Client: What chemical problem does this site pose for a nanobody?

Consultant: The target is an integrase catalytic domain-containing protein from Austropuccinia psidii MF-1. The site pairs strands rich in hydrophobic side chains with a loop of exposed backbone groups, so a binder must cover a greasy surface while satisfying polar atoms beside it. All structures and binding outcomes here are computed, not measured.

Client: The target sequence is: MIKIQEPSRPWEIVHMDWVTGLPPGVDRSYNSFLVVVDRFSKTPIFLPCHKDDTAMDTALLIWNRLVSWTGIFTNIISDRDPKFTSALWTNIN

The starting nanobody is: QVQLQESGGGLVQAGGSLRLSCAASGTIDSIIASGWYRQAPGKEREFVATILGDGSTLYADSVKGRFTISRDNAKNTVYLQMNSLKPEDTAVYYCAVDILEGGIYRYWGQGTQVTVSS

Folding the sequences together gives this model.
Amino acid sequence: MIKIQEPSRPWEIVHMDWVTGLPPGVDRSYNSFLVVVDRFSKTPIFLPCHKDDTAMDTALLIWNRLVSWTGIFTNIISDRDPKFTSALWTNIN
Amino acid sequence: QVQLQESGGGLVQAGGSLRLSCAASGTIDSIIASGWYRQAPGKEREFVATILGDGSTLYADSVKGRFTISRDNAKNTVYLQMNSLKPEDTAVYYCAVDILEGGIYRYWGQGTQVTVSS
Repeated sequence: MIKIQEPSRPWEIVHMDWVTGLPPGVDRSYNSFLVVVDRFSKTPIFLPCHKDDTAMDTALLIWNRLVSWTGIFTNIISDRDPKFTSALWTNIN
Repeated sequence: QVQLQESGGGLVQAGGSLRLSCAASGTIDSIIASGWYRQAPGKEREFVATILGDGSTLYADSVKGRFTISRDNAKNTVYLQMNSLKPEDTAVYYCAVDILEGGIYRYWGQGTQVTVSS
């Protein structure tokens, strides 16, 4: 059985999920947002994005808005297509 | 600007229930998530639960199965139903909303005290 190690610090291991149903009145330059959950504290952070963003677009978003102050994650857990998740990991690193 | 008003806190015996409410007013059309956080004396504020615009929910492990977050869109009010309360749930509970306006920003209520006696 392969288990994900428990994190030793905030923002070491994160869960990611994308949300596409935005409520009325939100800024129309976005059509989705990324939910990033710190496995250490369980705290969610939300990042605005587009559902058509590529793995590269998503990597730039994460780098600029999150990794710039959190540091690099050792693991990303996501329900999204494994090929996308692998590409995302490669582009962040 | 958004204003948040929490209510429903109080003193309750262990095993009891409370329902917290958070009414939002002001610039509410851009809210993408509404949630609850709590802070016990001498501890950092911690996540409890959130509900997203699509109705999906997220819970801290410590409250999953006991707490339920819900929303009444007509009243712009978010609720936290807290069942099977334990003394460890004692804290000030803060409502929070995340607003998408050129970025995503989190805004906080003033908090409501929940005290669970053993």

Consultant: Numbering is sequential along each chain, with no antibody scheme. Each round swaps binder residues in the template, meaning the best design so far.

Client: Round one changes isoleucine 104 to leucine, in CDR3. What happens?

Consultant: Predicted affinity decreases sharply. Ile104 rests against the target's Phe46, Leu47 and Pro48, whereas the leucine variant has no reliable pose. Both are equally large and greasy, so the position of the branch probably matters.

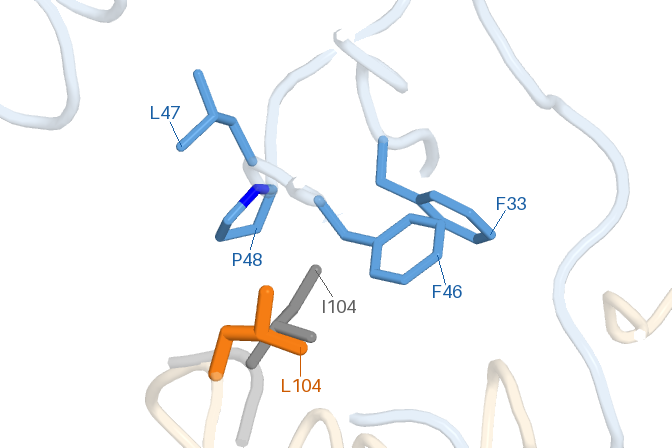
Isoleucine 104 to leucine near target Phe46, Leu47 and Pro48, with the old side chain gray, the new one orange and target residues blue. Throughout, dashed lines are the polar contacts of just the one model drawn; the text counts only contacts that most of the models share.

Client: What about leucine 100 to serine, also in CDR3?

Consultant: It ranks lower. Leu100 covers the target's Tyr30 and Pro48, and with serine the placement becomes uncertain. A small hydroxyl side chain presumably cannot replace that nonpolar cover.

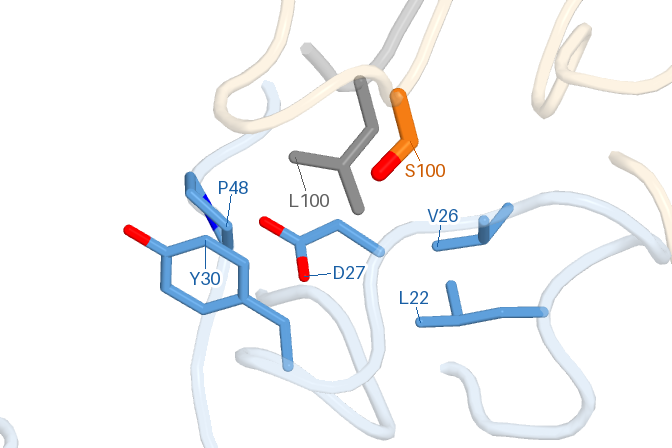
Leucine 100 to serine near target Tyr30 and Pro48.

Client: And next door, glutamate 101 to arginine?

Consultant: Predicted affinity increases, and this becomes the template. Glutamate has no stable contact, while arginine grazes the target's Gly25 and Asp27. Reversing the charge near that aspartate plausibly helps, though no salt bridge appears. Binder Asp29 also gains a backbone hydrogen bond with target Gly25, while binder Ile32 leaves Phe46 and binder Arg106 loses its bond to Pro44.

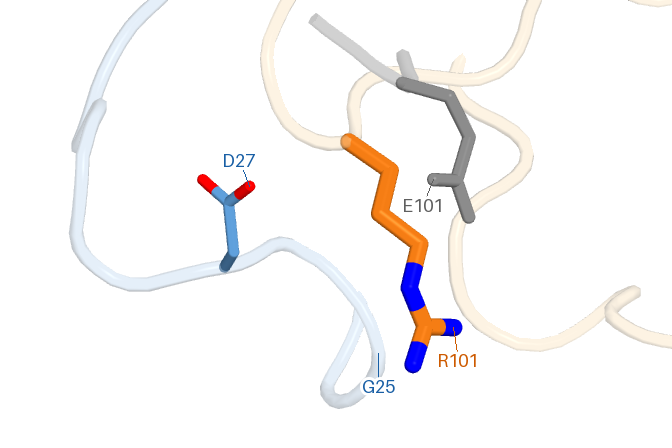
Glutamate 101 to arginine near target Gly25 and Asp27.

Client: How does glycine 102 to arginine fare?

Consultant: It ranks far lower. The backbone of Gly102 hydrogen-bonds to the target's Asp27, and the arginine variant finds no convincing placement. This CDR3 position may need glycine's flexibility or small size more than a complementary charge.

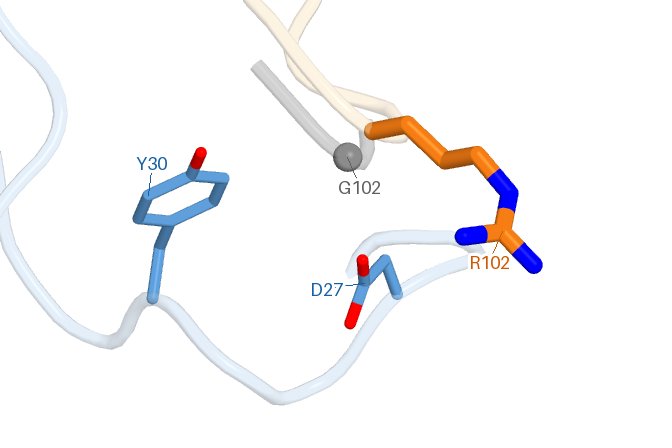
Glycine 102 to arginine near target Asp27 and Tyr30.

Client: Round five combines serine 30 to glycine in CDR1, tyrosine 59 to arginine in CDR2, and leucine 100 to glycine.

Consultant: Predicted affinity decreases. Binder Ser30 gives up packing against target Gly25 and Val26, and Leu100 against Leu22, Val26 and Tyr30. The glycines make backbone hydrogen bonds to Pro24 and Asp27 respectively, but binder Asp29 loses its own. Either residue at 59 only brushes target Lys42. Lost packing may outweigh the new bonds, though no swap is isolated.

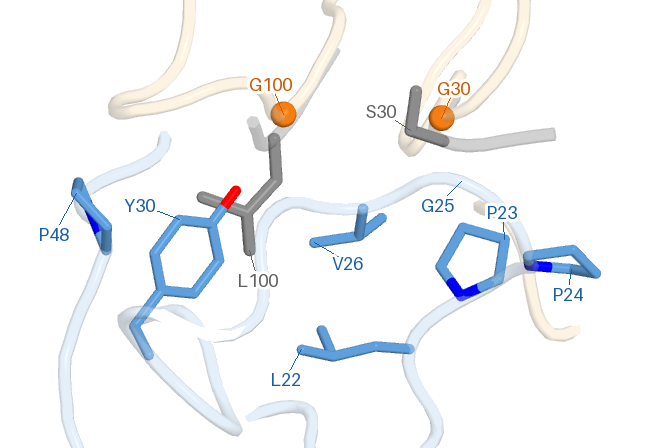
Leucine 100 to glycine and serine 30 to glycine near target Leu22, Pro24, Gly25, Val26 and Tyr30.

Client: What of aspartate 29 to proline, glycine 103 to alanine and arginine 106 to proline?

Consultant: Together they rank much lower, with no dependable pose. In the template, Asp29 bonds to the target's Gly25 backbone, Gly103 skims Tyr30 and Pro48, and Arg106 skims Pro44 and Phe46. Prolines restrict the backbone and lack an amide hydrogen, so CDR1 or CDR3 could be distorted.

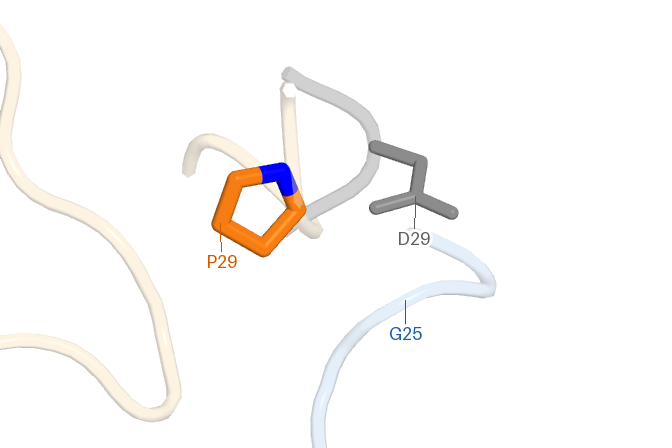
Aspartate 29 to proline near target Gly25, overlaid on the template's pose.

Client: Take three CDR3 swaps: aspartate 98 to alanine, leucine 100 to tyrosine and glycine 103 to glutamine.

Consultant: Predicted affinity decreases steeply. Asp98 normally lies against target Phe46, and Leu100 against Leu22, Val26 and Tyr30, but this variant cannot be placed reliably. Shrinking one side chain while enlarging two may spoil the loop's fit.

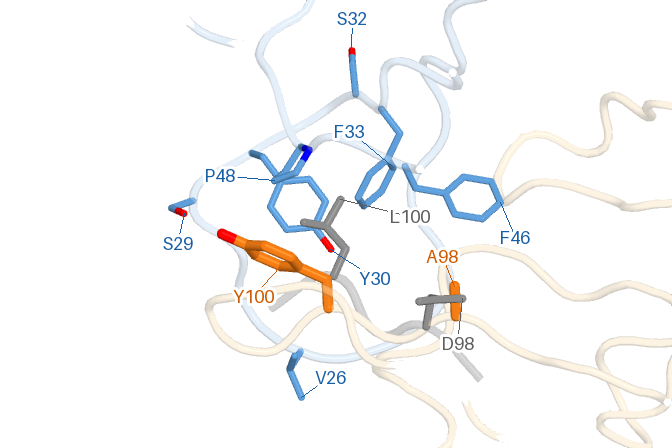
Leucine 100 to tyrosine and aspartate 98 to alanine near target Val26, Tyr30, Phe46 and Pro48.

Client: And leucine 52 to histidine, arginine 101 to histidine and arginine 106 to methionine?

Consultant: That set ranks far lower, and its pose is unresolved. Leu52, in CDR2, sits on the target's Phe46, while both arginines touch the target only lightly. A polar ring may suit that patch poorly, but two positive charges also go, so the cause stays open.

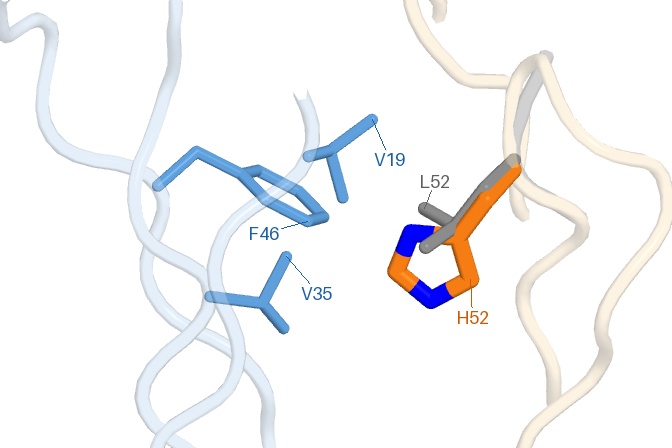
Leucine 52 to histidine near target Val19, Val35 and Phe46, overlaid on the template's pose.

Client: Round nine changes glycine 53 to serine, in CDR2.

Consultant: It ranks higher and is carried forward with Arg101. Glycine makes no lasting contact, whereas serine meets the target's Pro23, and binder Asp54 now reaches target Val19. A small side chain seems to fill spare room and perhaps steadies the loop.

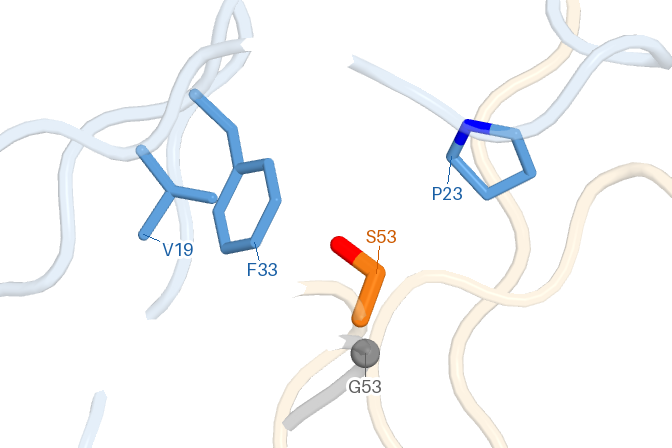
Glycine 53 to serine near target Val19, Pro23 and Phe33.

Client: How about aspartate 29 to glycine?

Consultant: Predicted affinity is about unchanged, so the template stays. Position 29 loses its packing and backbone bond with target Gly25, binder Ser30 loses its bond there too, and binder Ile32 leaves target Pro23. The contacts don't explain why this costs so little.

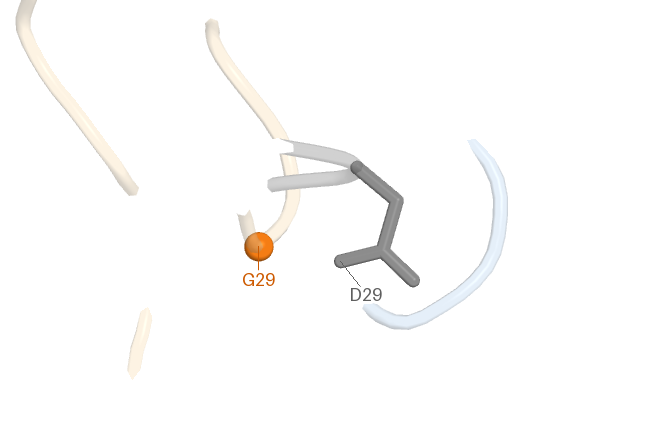
Aspartate 29 to glycine, with the template overlaid on the new pose and no target residue near enough to draw.

Client: What follows from isoleucine 32 to valine, threonine 50 to lysine and aspartate 98 to phenylalanine?

Consultant: A large decrease in predicted affinity. In the template, Ile32 of CDR1 contacts target Pro23 and Phe33, Thr50 of CDR2 grazes Pro44 and Phe46, and Asp98 meets Phe46. No trustworthy pose remains. Two bulkier side chains may crowd Phe46, though the shorter valine could contribute.

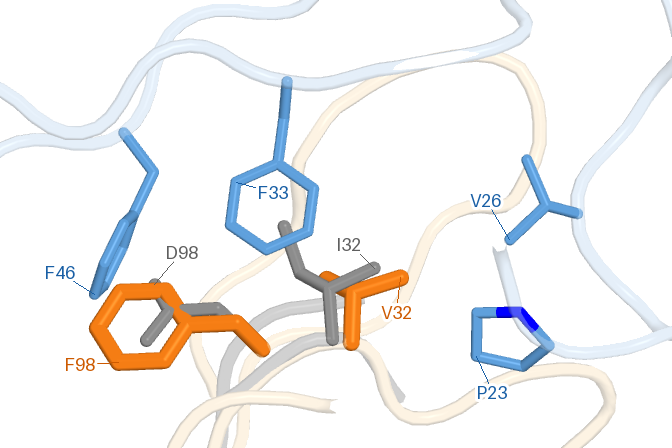
Isoleucine 32 to valine and aspartate 98 to phenylalanine near target Pro23, Phe33 and Phe46, overlaid on the template's pose.

Client: And threonine 50 to aspartate alone?

Consultant: It ranks far lower, without a settled pose. Although Thr50 hardly contacts the target's Pro44 and Phe46, a charge there would probably lose its water without gaining a partner. That would fit the lysine variant too.

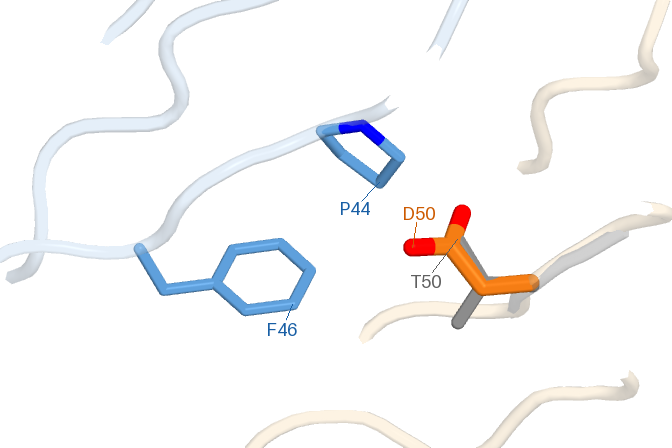
Threonine 50 to aspartate near target Pro44 and Phe46, overlaid on the template's pose.

Client: Round thirteen brings serine 30 to arginine, aspartate 54 to asparagine and leucine 58 to isoleucine.

Consultant: Predicted affinity increases, and all three enter the template. Ser30 bonds to the target's Gly25 backbone and touches Val26; the longer Arg30 bonds to the backbones of target Pro23 and Tyr30 and lies along Pro23 and Gly25. In CDR2, Asn54 keeps target Val19 without a charge, and Ile58 keeps Pro44 but loses Val37. Binder Ile32 trades Pro23 for Phe46, while Asp29 loses its Gly25 bond and Leu100 leaves Val26. Arginine's multiple donors suit exposed carbonyls, but the credit cannot be divided.

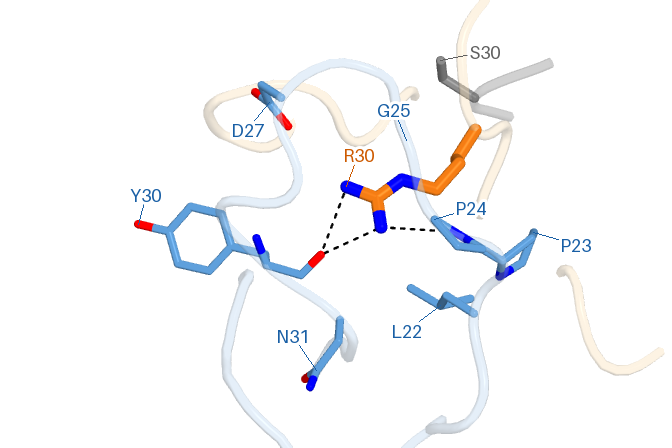
Serine 30 to arginine near target Pro23, Gly25 and Tyr30.

Client: What does isoleucine 104 to phenylalanine do?

Consultant: The design ranks much lower. The ring keeps target Phe46 and Pro48 but loses Leu47, even as binder Leu100 gains Pro48. Taken with the leucine result, this suggests that isoleucine's shape matters beyond its hydrophobicity.

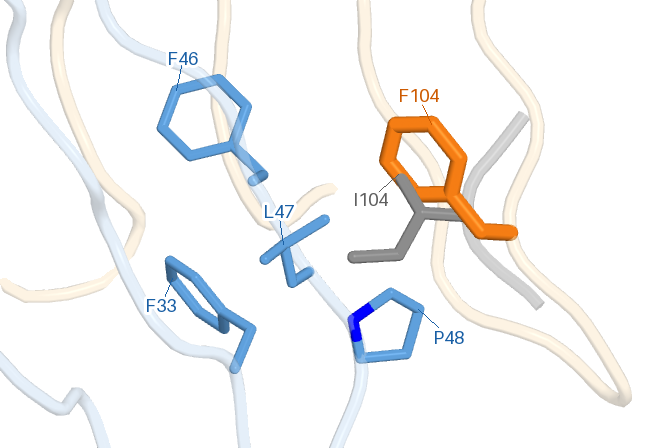
Isoleucine 104 to phenylalanine near target Phe46, Leu47 and Pro48.

Client: And aspartate 29 to asparagine, isoleucine 32 to lysine and leucine 100 to valine?

Consultant: Predicted affinity decreases greatly, leaving no credible pose. Asp29 now bonds to the target's Val26 backbone near the like-charged Asp27, so neutralizing it could offer relief. However, lysine puts a charge where Ile32 meets target Phe33 and Phe46, and valine shortens the reach toward target Tyr30. Either might outweigh that relief.

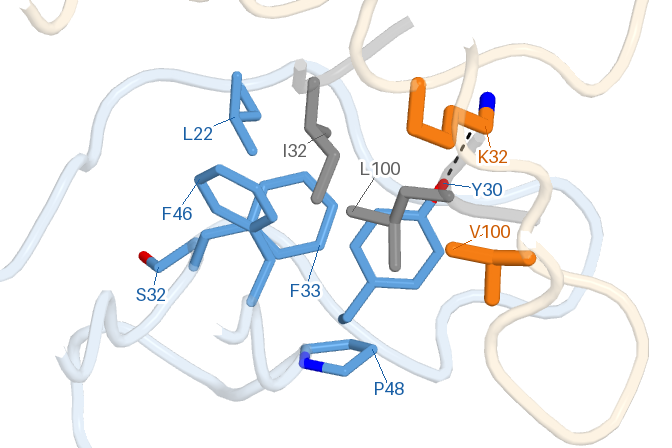
Leucine 100 to valine and isoleucine 32 to lysine near target Tyr30, Phe33 and Phe46.

Client: How does serine 53 to tyrosine compare?

Consultant: It ranks about level, and serine stays. Ser53 now only brushes target Val19, Leu22 and Phe33. Tyrosine settles against Leu22, Pro23 and Phe33, and binder Ile32 gains Leu22, yet the added contact brings no clear predicted benefit.

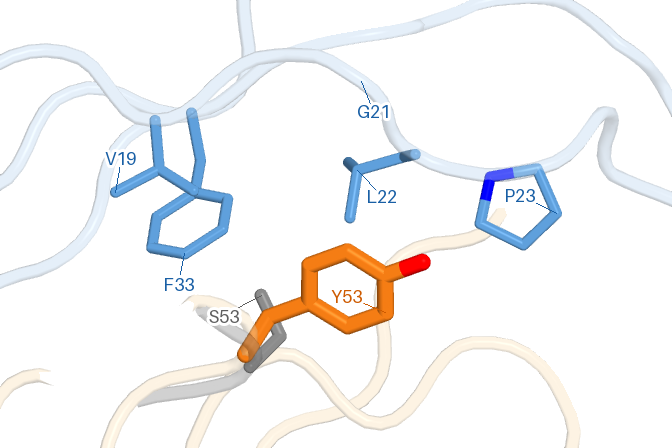
Serine 53 to tyrosine near target Leu22, Pro23 and Phe33.

Client: Which design is best overall?

Consultant: The one from round thirteen, carrying Arg30, Ser53, Asn54, Ile58 and Arg101. It ranks far higher than the start, with a moderately confident predicted interface.

Its sequence is: QVQLQESGGGLVQAGGSLRLSCAASGTIDRIIASGWYRQAPGKEREFVATILSNGSTIYADSVKGRFTISRDNAKNTVYLQMNSLKPEDTAVYYCAVDILRGGIYRYWGQGTQVTVSS

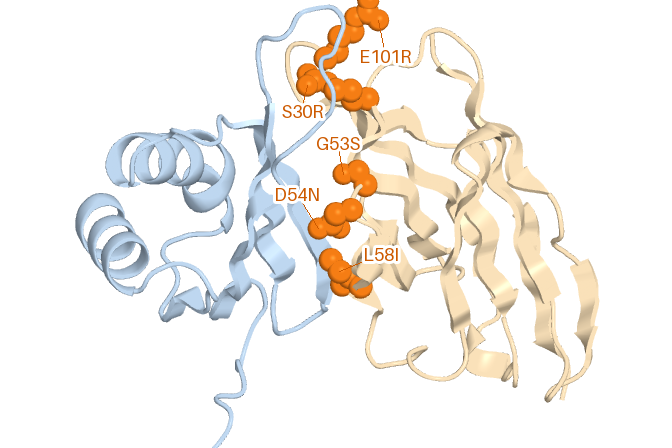
The final complex, with the target pale blue, the binder pale orange and side chains that differ from the start as orange spheres.

Client: So what does this target want from a binder?

Consultant: The predictions favor closely fitted, mostly nonpolar cover around the target's Phe46, supplied by binder Ile32, Ala33, Leu52, Asp98 and especially Ile104. Leu100 covers target Tyr30. Binder Ile58 and framework Phe47 meet target Pro44, while framework Asp61 forms a salt bridge with target Lys42.

Toward the target's loop, they favor glycine at binder position 102, arginine at 101 and, as part of a combined change, arginine at 30 with Asn54 and Ile58. Position 53 accepts serine or tyrosine, and 29 tolerates glycine in the template where it is tried. They disfavor reshaping Ile104, shrinking Leu100, putting arginine at 102 and placing a charge at 50, beside the hydrophobic patch.